The target is a BrnT family toxin from Deinococci: MAFDWDDANSEHVARHGVEPEEAEAAATDPDRVAAPAYRAKNGERRQAVTGKTEAGRILTVVLTRRGGLFRVVTAREANVSERRAYRR

The starting binder is an antibody Fv: VH: QVQLQQWGAGLLKPSETLSLTCAVYGGSSDDVLFSWIRQPPGKGLEWIGEIEDDVDTKYNPSLKSRVTMSVDTSKNQFSLKVSSVTAADTAVYFCARRDYRDSGTEVWGKGTTVTVSS VL: QSVLTQPPSASGTPGQRVSISCSGSSSNIGRTGVWWYQQLPGTAPKLLIFLSNKRPSGVPDRFSGSKSGTSASLAISGLRSEDEADYYCAARESSSSARVFGTGTKVTVL

The predicted pose of the binder on its target:
């Protein structure tokens, strides 16, 4: 799975204390839990995925597709509900 | 492509409230981070705070008790207020906008000089 | 509050390589890396490096960045008179989620 990183989304995930490698690890976790896809106000199709990093952090990562690559729109610590869904 | 225009009162007395506004031209208000940064004369950059979209704020801990940021989406403007100013708040104040969707879209205003007199 | 420490100045002659250090901690540079900005006199800062070692489109490849542990470095190879500016590193501080700038380095071309 190939990811599209630039200065915009890399600073955005850093705002939440997330490294690009952590977001990628959570998004590709075999045990990840995906919420239903939705459309943002700008029409972009997005999907939130909750998964675990190598260090054991549980993150929720919002993904979109661009030019055959995945783009991380945001990534943050999973909330209580999201963690429960992941651990089931 | 995207341009920022900023304005506000340039001369204040101690204890007054600094109020600055930044207008956005040619850009979306979705998936955007708005920031304020200041630079005292002859000194370095200090991040004041930021607001994601129009609701999620983060502030410099040393300023948090005195700082408020807001977005007026109908006017495509974002604002900074700093209460109880002192001479230490004298600086050039920059607004900045980052679009999370596209590379190379971090844009800064030209700066507003603010002087707090004695 | 976190501080990213830089040398106050650096200098070189045209064509030389100049390096600028940025010292942080495990809770900032060590977590999410470093960003570098150039500020020409009388202007707003401009992004040179993101994610410690990547260049935005339009930034010359003579600007490069690296990171080791809790420290980072910006290198300017083939120094030119137009590189005379102030340079700032920046990072996110995980304990406060605040963005912090480095103390700044004035680069002089001799």
């Amino acid at each position: 799975m190939a990811f599209d990183w630039d200065d915009a989304n890399s600073e955005h995930v850093a705002r939440h204390g997330v490294e690009p490698e952590e977001a990628e690890a959570a998004a590709t976790d075999p045990d990840r839990v995906a919420a239903p896809a939705y459309r943002a106000k700008n029409g972009e199709r997005r999907q939130a995925v909750t998964g675990k990093t190598e260090a054991g952090r549980i993150l929720t990562v919002v993904l979109t597709r661009r030019g055959g690559l995945f783009r991380v729109v945001t990534a943050r610590e999973a909330n209580v509900s999201e963690r429960r869904a992941y651990r089931r | 492509q995207v341009q920022l225009q900023q304005w506000g009162a340039g001369l204040l007395k101690p204890s007054e409230t600094l109020s600055l506004t930044c207008a956005v031209y040619g850009g979306s208000s979705d998936d955007v981070l708005f920031s304020w940064i200041r630079q005292p004369p002859g000194k370095g950059l200090e991040w004041i705070g930021e607001i994601e979209d129009d609701v999620d704020t983060k502030y410099n801990p040393s300023l948090k008790s005195r700082v408020t940021m807001s977005v007026d989406t109908s006017k495509n403007q974002f604002s900074l207020k700093v209460s109880s100013v002192t001479a230490a708040d004298t600086a050039v104040y920059f607004c900045a906008r980052r679009d999370y969707r596209d590379s190379g879209t971090e844009v800064w205003g030209k700066g507003t000089t603010v002087t707090v007199s004695s | 509050q976190s501080v990213l420490t830089q040398p106050p100045s650096a200098s070189g002659t045209p064509g030389q390589r100049v390096s600028i250090s940025c010292s942080g901690s495990s809770s900032n540079i060590g977590r999410t890396g470093v960003w570098w900005y150039q500020q020409l006199p009388g202007t707003a800062p401009k992004l040179l490096i993101f994610l410690s070692n990547k260049r935005p489109s339009g930034v010359p490849d003579r600007f490069s960045g690296s990171k080791s542990g809790t420290s980072a470095s910006l290198a300017i190879s083939g120094l030119r008179s137009e590189d005379e500016a102030d340079y700032y590193c920046a990072a996110r501080e995980s304990s406060s989620s605040a963005r912090v700038f480095g103390t700044g380095t004035k680069v002089t071309v001799l």

The site includes a helical stretch of the target (D7, A8, S10, E11, H12, A14, R15 and H16), the following loop from G17 to E19, and helical E22. Strand residues, among them R46, R57, V73 and T74, and loop residues K41 and N42 complete it. Binder residues are marked HC for heavy chain or LC for light chain, and unmarked residues belong to the target. Numbering runs sequentially along each chain, not by an antibody scheme. All structures and binding outcomes here are computed rather than measured.

Suppose HC S103A + LC R92Y are introduced: what happens to binding? HC S103, in CDR-H3, touches D6 and makes a backbone hydrogen bond to it. LC R92, in CDR-L3, forms a salt bridge with E11 and lies against A14 and the like-charged R15.

Prediction: It likely improves greatly, and both substitutions are carried forward. HC A103 rests against D7 and A8, LC Y92 rests against R15, and the HC G104 backbone gains a hydrogen bond to E11. Relief of repulsion near R15 may help, but neither substitution can be credited alone.

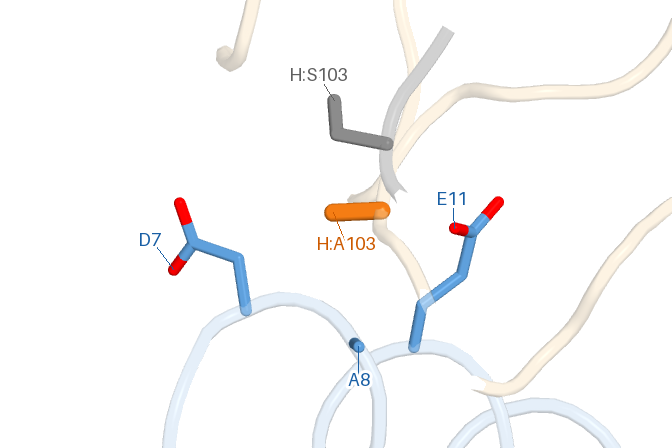
HC S103A beside target D7, A8 and E11, with the old side chain gray, the new one orange and target residues blue. Throughout, dashed lines are the polar contacts of just the one model drawn; a bond that most other predictions lack is treated as absent in the text.

With HC G104S + LC S94G, is binding tightened or loosened? HC G104 makes that backbone bond to E11, while LC S94, in CDR-L3, only grazes H16.

Prediction: Much loosened, by the look of it, so the candidate is dropped. Neither new residue keeps a steady target contact, and the binder shifts, losing salt bridges to E11 and K41. CDR-H3 may need glycine's flexibility here, although the paired change leaves this uncertain.

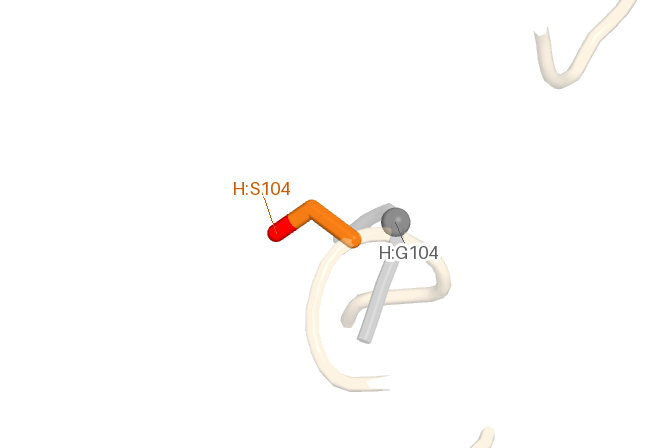
HC G104S, with no target residue near enough to be drawn.

Does HC Y100S + LC R31V make a better or a worse binder? HC Y100, in CDR-H3, leans on H12. LC R31, in CDR-L1, hydrogen-bonds to the G17 backbone and pairs with E22, though it sits near the positive R57.

Prediction: A far worse binder than the best design so far. The candidate cannot be placed reliably on the target. Both side chains shrink, plausibly giving up ring packing on one side and polar contacts on the other.

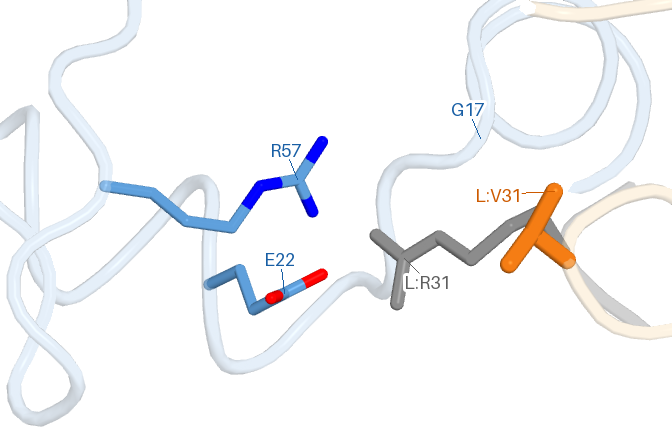
LC R31V, overlaid on the earlier pose, with target G17, E22 and R57.

After HC D30L + LC K54Y, does binding go down? HC D30, in CDR-H1, touches K41, and LC K54, in CDR-L2, forms a salt bridge with D7.

Prediction: Yes, it goes down sharply, and no dependable arrangement of the complex emerges. Each substitution removes a charge facing an opposite charge on the target, so either could be responsible.

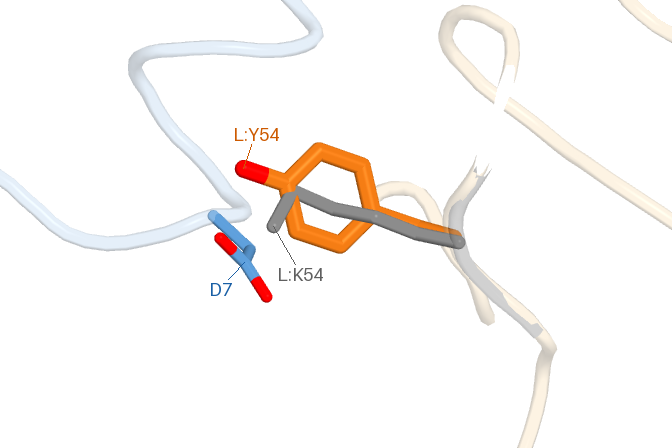
LC K54Y, overlaid on the earlier pose, with target D7.

LC G33, in CDR-L1, has no lasting contact with the target. Suppose LC G33S is introduced: what happens to binding?

Prediction: It probably weakens a great deal. The serine touches and hydrogen-bonds to E11, but the binder moves. HC R98 loses its salt bridge to E11, HC D54 its bridge to K41, and HC E52 its packing against H12. The local gain seems to cost the wider fit.

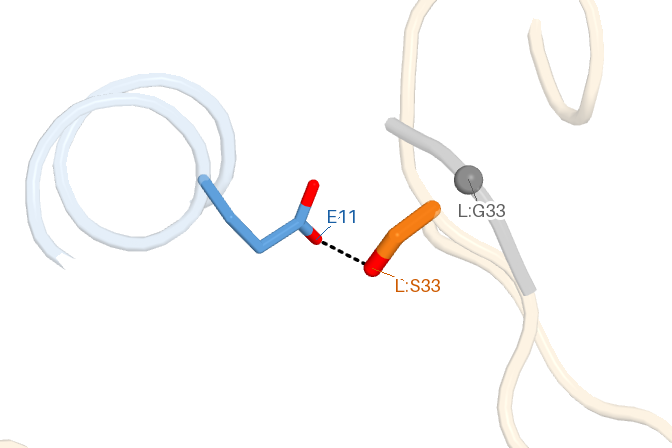
LC G33S beside target E11.

HC E52, in CDR-H2, lies against H12, hydrogen-bonds to it and forms a salt bridge with R15. With HC E52N, is binding tightened or loosened?

Prediction: Greatly loosened, it appears. The binder adopts a different pose, in which the asparagine merely brushes R65. Shorter and uncharged, it probably cannot reproduce glutamate's hold on the helix.

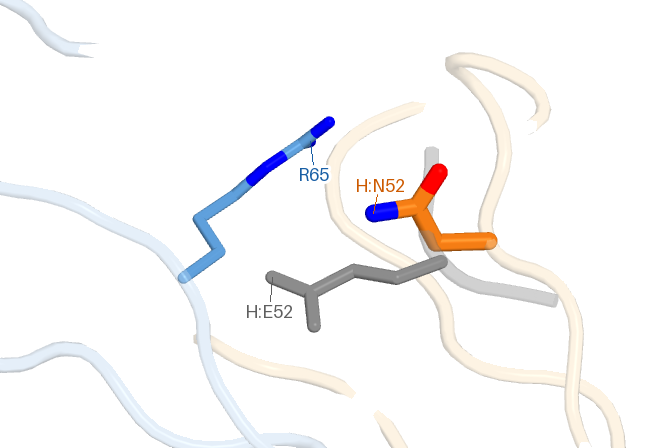
HC E52N beside target R65.

Framework residue LC F50 sits against D7 and E11. Is the binder better or worse with LC F50K?

Prediction: Worse. Lysine keeps both contacts and adds a salt bridge with D7. However, HC A103 loses contact with D7 and A8, and HC G104 loses its bond to E11. The phenyl ring may help seat CDR-H3 in a way that a complementary charge cannot replace.

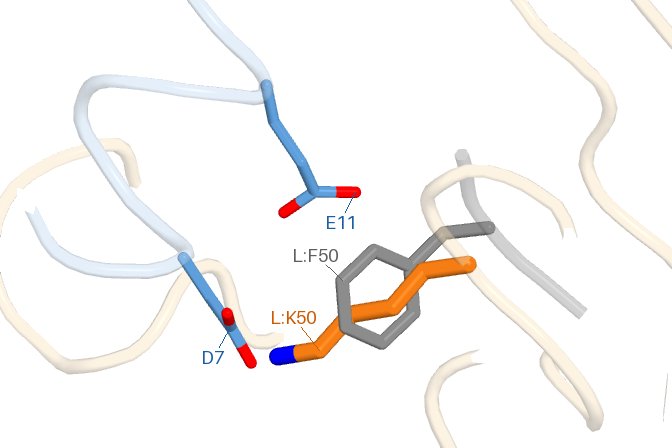
LC F50K beside target D7 and E11.

Does binding fall after LC L51K + LC Y92D? LC L51, in CDR-L2, touches S10 and E11, and LC Y92 touches R15.

Prediction: Yes, it falls steeply, leaving the binder's position unresolved. Both new charges look complementary to their target neighbors, but burying a charge means stripping away its water, which may cost more than pairing returns. The separate effects are unknown.

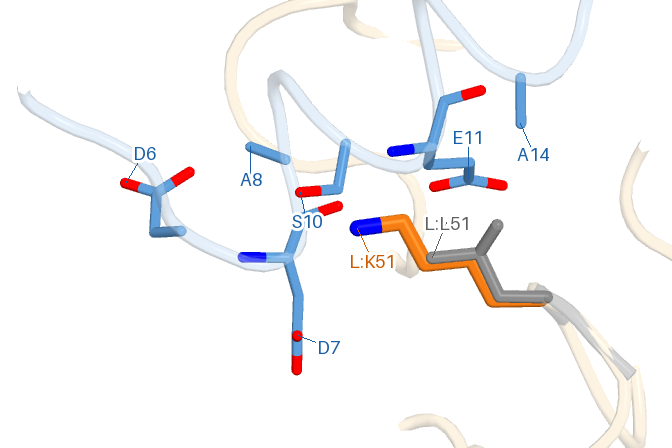
LC L51K, overlaid on the earlier pose, with target residues including D7, S10, E11 and A14.

HC L33, in CDR-H1, rests against R15. If HC L33F is introduced, how does binding respond?

Prediction: It likely weakens substantially. The ring reaches H12 as well as R15, and the light chain gains contacts with A14, H16 and G17. Yet HC E52 no longer nestles against H12, and HC D54 loses its salt bridge with K41. The larger side chain may crowd CDR-H2.

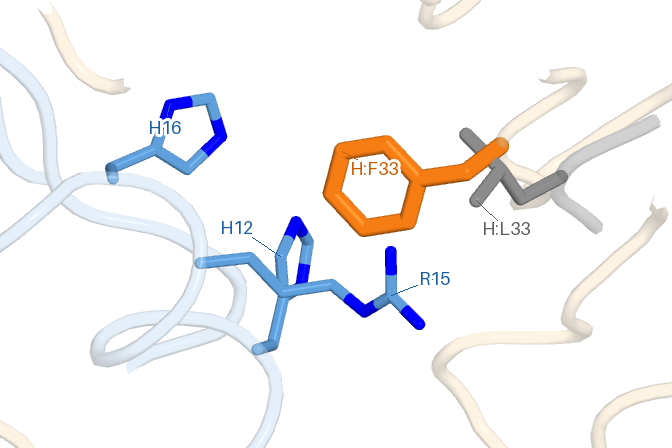
HC L33F beside target H12, R15 and H16.

With HC Y100L, which replaces the ring leaning on H12, does binding tighten or loosen?

Prediction: It seems to loosen severely, and no trustworthy pose is found. Leucine is hydrophobic but branched, which suggests that hydrophobicity alone is not enough beside the flat histidine ring.

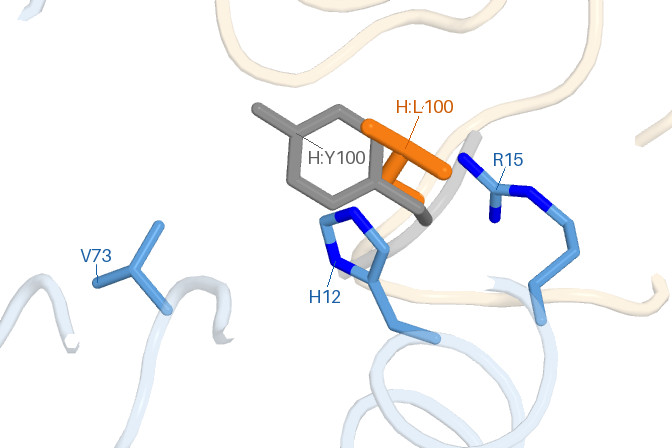
HC Y100L with target H12, R15 and V73.

Does HC Y100F, at the same contact with H12, give a better or a worse binder?

Prediction: Neither; it stays comparable, and the best design so far keeps its tyrosine. Phenylalanine still lies against H12. Taken with the leucine result, this suggests that the aromatic ring matters and the hydroxyl is dispensable.

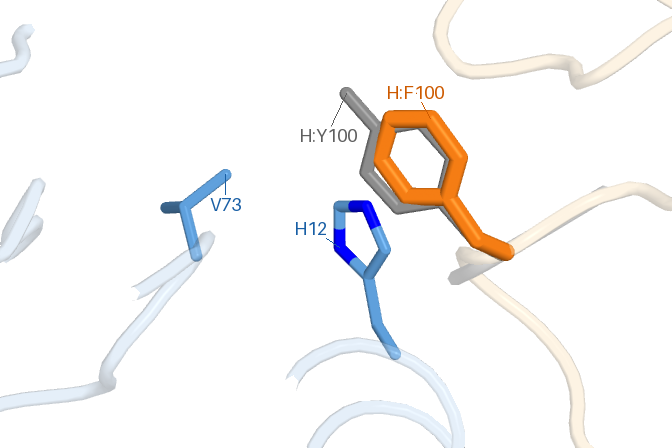
HC Y100F beside target H12 and V73.

After HC A103L + LC F50M, does binding decline? HC A103 fits against D7 and A8, and LC F50 against D7 and E11.

Prediction: Yes, by a wide margin, and the complex cannot be modelled with confidence. Leucine may be too bulky for alanine's space, methionine may be a poor stand-in for a rigid ring, or both.

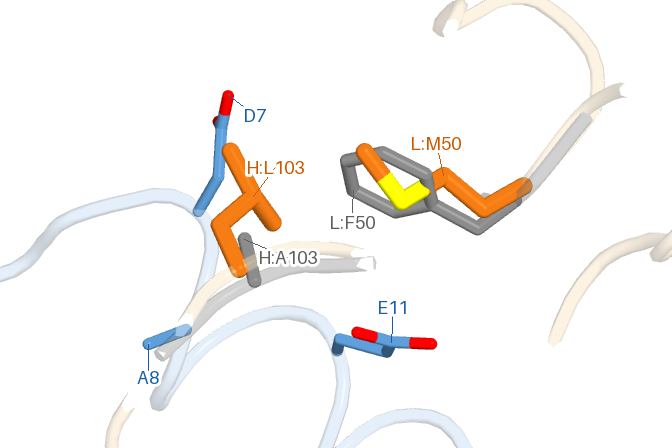
HC A103L + LC F50M, overlaid on the earlier pose, with target D7, A8 and E11.

Suppose LC F50N puts a small amide in place of the ring touching D7 and E11. What becomes of binding?

Prediction: It probably becomes much weaker. Asparagine reaches D7 but not E11. Also lost are the HC A103 contact with A8, the HC G104 bond to E11 and the LC K54 salt bridge with D7. Again the ring appears to support its neighbors.

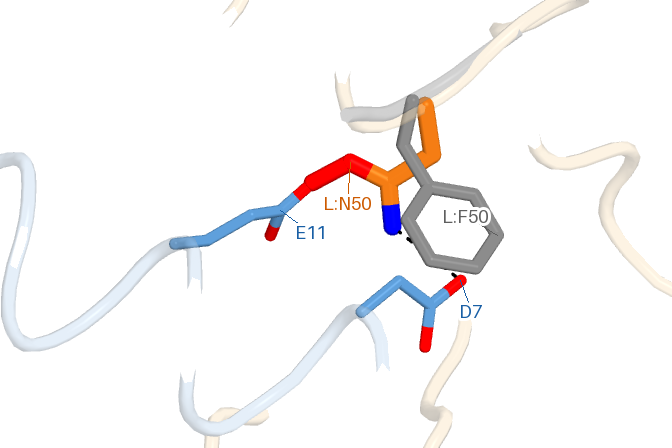
LC F50N beside target D7 and E11.

HC D30 touches K41, and HC Y100 touches H12. Is binding tighter or looser with HC D30T + HC Y100S?

Prediction: Far looser, by the look of it, with no reliable placement on the target. Losing the aromatic ring could be explanation enough, so this candidate says little about the threonine.

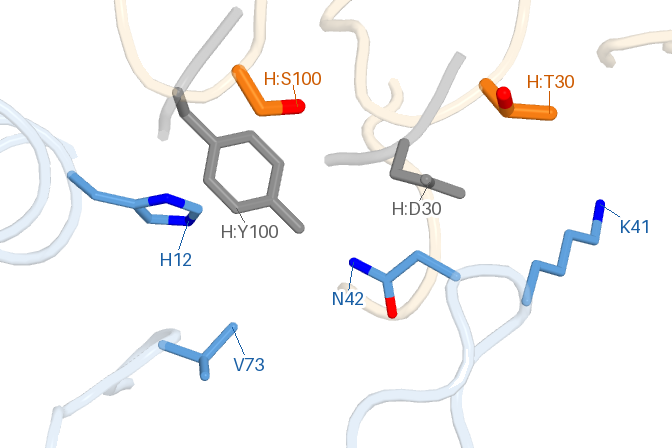
HC D30T + HC Y100S with target H12, K41, N42 and V73.

Does HC E52N + HC R101T change the binder for better or worse? HC E52 engages H12 and R15, while HC R101, in CDR-H3, sits near the like-charged R46.

Prediction: Very much for the worse, and the pose is uncertain. Any relief of repulsion near R46 apparently cannot offset HC E52N, which is already unfavorable alone.

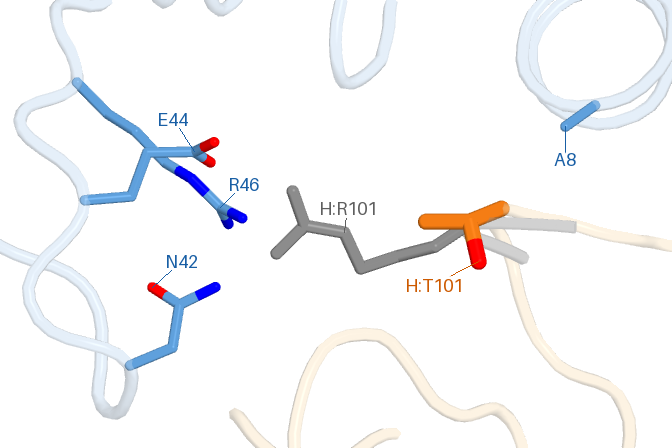
HC R101T, overlaid on the earlier pose, with target A8, N42, E44 and R46.

After LC F50R replaces the ring beside D7 and E11 with arginine, does binding go down?

Prediction: Yes, a long way. Arginine forms salt bridges with both acids, but the HC G104 bond to E11 disappears, as it does with lysine and asparagine. HC R101 also ends up near the positive R66. Shape seems to matter more here than charge matching.

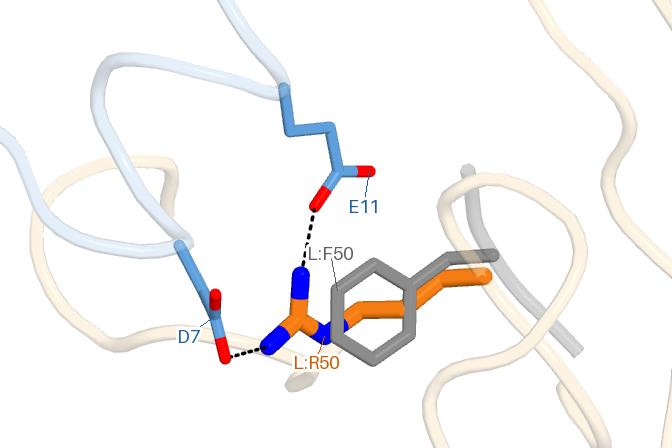
LC F50R beside target D7 and E11.

HC R98, in CDR-H3, lies against E11 and forms a salt bridge with it. Suppose HC R98F is introduced: what happens to binding?

Prediction: It likely improves, and this candidate becomes the best design so far. The ring contacts E11, H12 and R15. LC T32 regains contact with G17 and LC W35 with A14, while HC D30 gains a salt bridge with K41. Broader packing along the helix seems to outweigh losing the E11 salt bridge, the HC E50 bridge to R15 and the LC R31 hydrogen bond to G17.

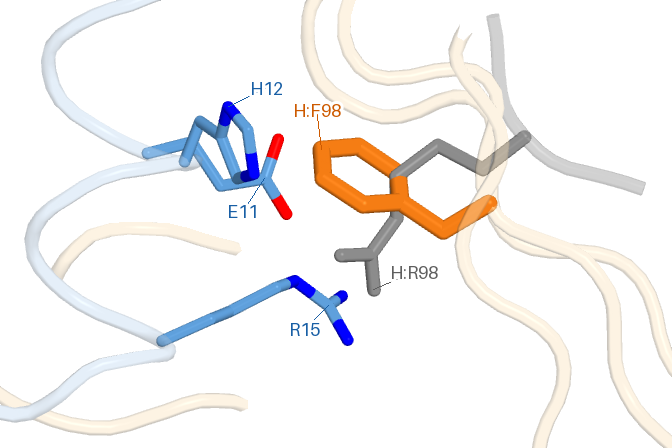
HC R98F beside target E11, H12 and R15.

With LC Y92W + LC S97T, is binding tightened or loosened? In CDR-L3, LC Y92 now touches and hydrogen-bonds to R15, while LC S97 touches H16 and bonds to its backbone.

Prediction: Seemingly neither, so the pair is not kept. Tryptophan lies against H16 and G17 instead of R15, and threonine makes no steady contact. The HC E50 bridge to R15 and the LC R31 bond to G17 return, but LC W35 lets go of E11 and LC S94 of R57. Gains and losses may roughly cancel.

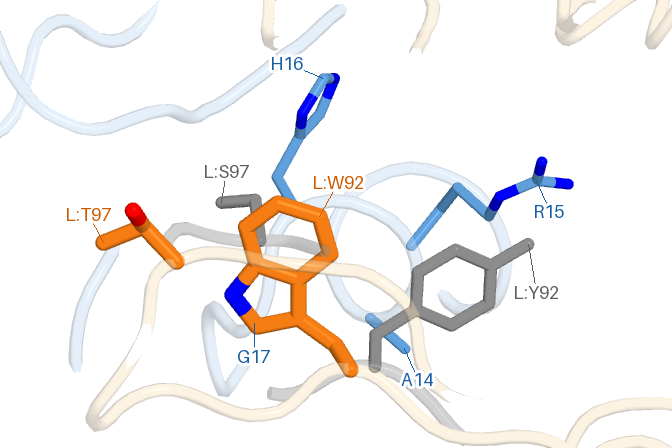
LC Y92W + LC S97T beside target A14, R15, H16 and G17.

The best design overall carries HC R98F + HC S103A + LC R92Y and is predicted to bind far better than the start, with a confidently modelled interface: VH: QVQLQQWGAGLLKPSETLSLTCAVYGGSSDDVLFSWIRQPPGKGLEWIGEIEDDVDTKYNPSLKSRVTMSVDTSKNQFSLKVSSVTAADTAVYFCARFDYRDAGTEVWGKGTTVTVSS VL: QSVLTQPPSASGTPGQRVSISCSGSSSNIGRTGVWWYQQLPGTAPKLLIFLSNKRPSGVPDRFSGSKSGTSASLAISGLRSEDEADYYCAAYESSSSARVFGTGTKVTVL

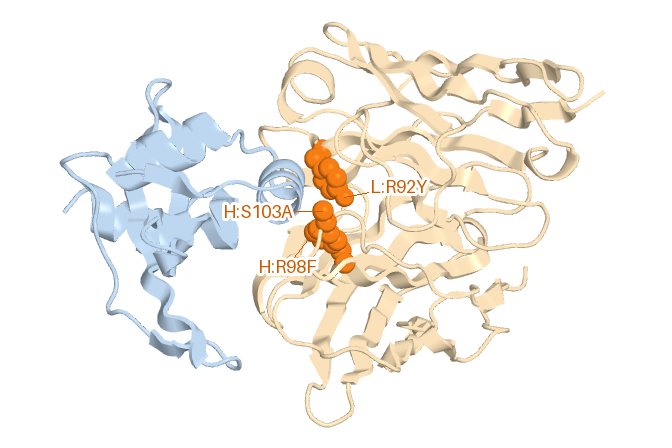
The whole final complex, with the target pale blue, the binder pale orange and the side chains that differ from the start as orange spheres.

Against this target, the predictions favor aromatic side chains along the helix, even where its surface is charged. HC F98 spans E11, H12 and R15, tyrosine or phenylalanine at HC 100 meets H12, and LC F50 covers D7 and E11. LC Y92 lies against R15, with tryptophan comparable when paired with LC S97T. LC W35 also covers the helix, though it is never varied.

They also favor keeping small residues at HC A103, HC G104 and LC G33, although only the last is tested alone, and leucine over phenylalanine at HC 33. Among polar contacts, the clearest preference is for glutamate at HC 52, which hydrogen-bonds to H12, H16 and T74 in the final model. Salt bridges surround this core: HC D30 and HC D54 with K41, HC D31 with R46, LC K54 with D7, and LC R31 with E19 and E22. Their individual worth is not isolated.

The predictions disfavor removing the ring at HC 100 or LC 50, swapping HC E52 for a shorter amide, and adding bulk where it disturbs neighboring contacts. A new hydrogen bond or salt bridge is not expected to help if it unseats the surrounding loops from the helix.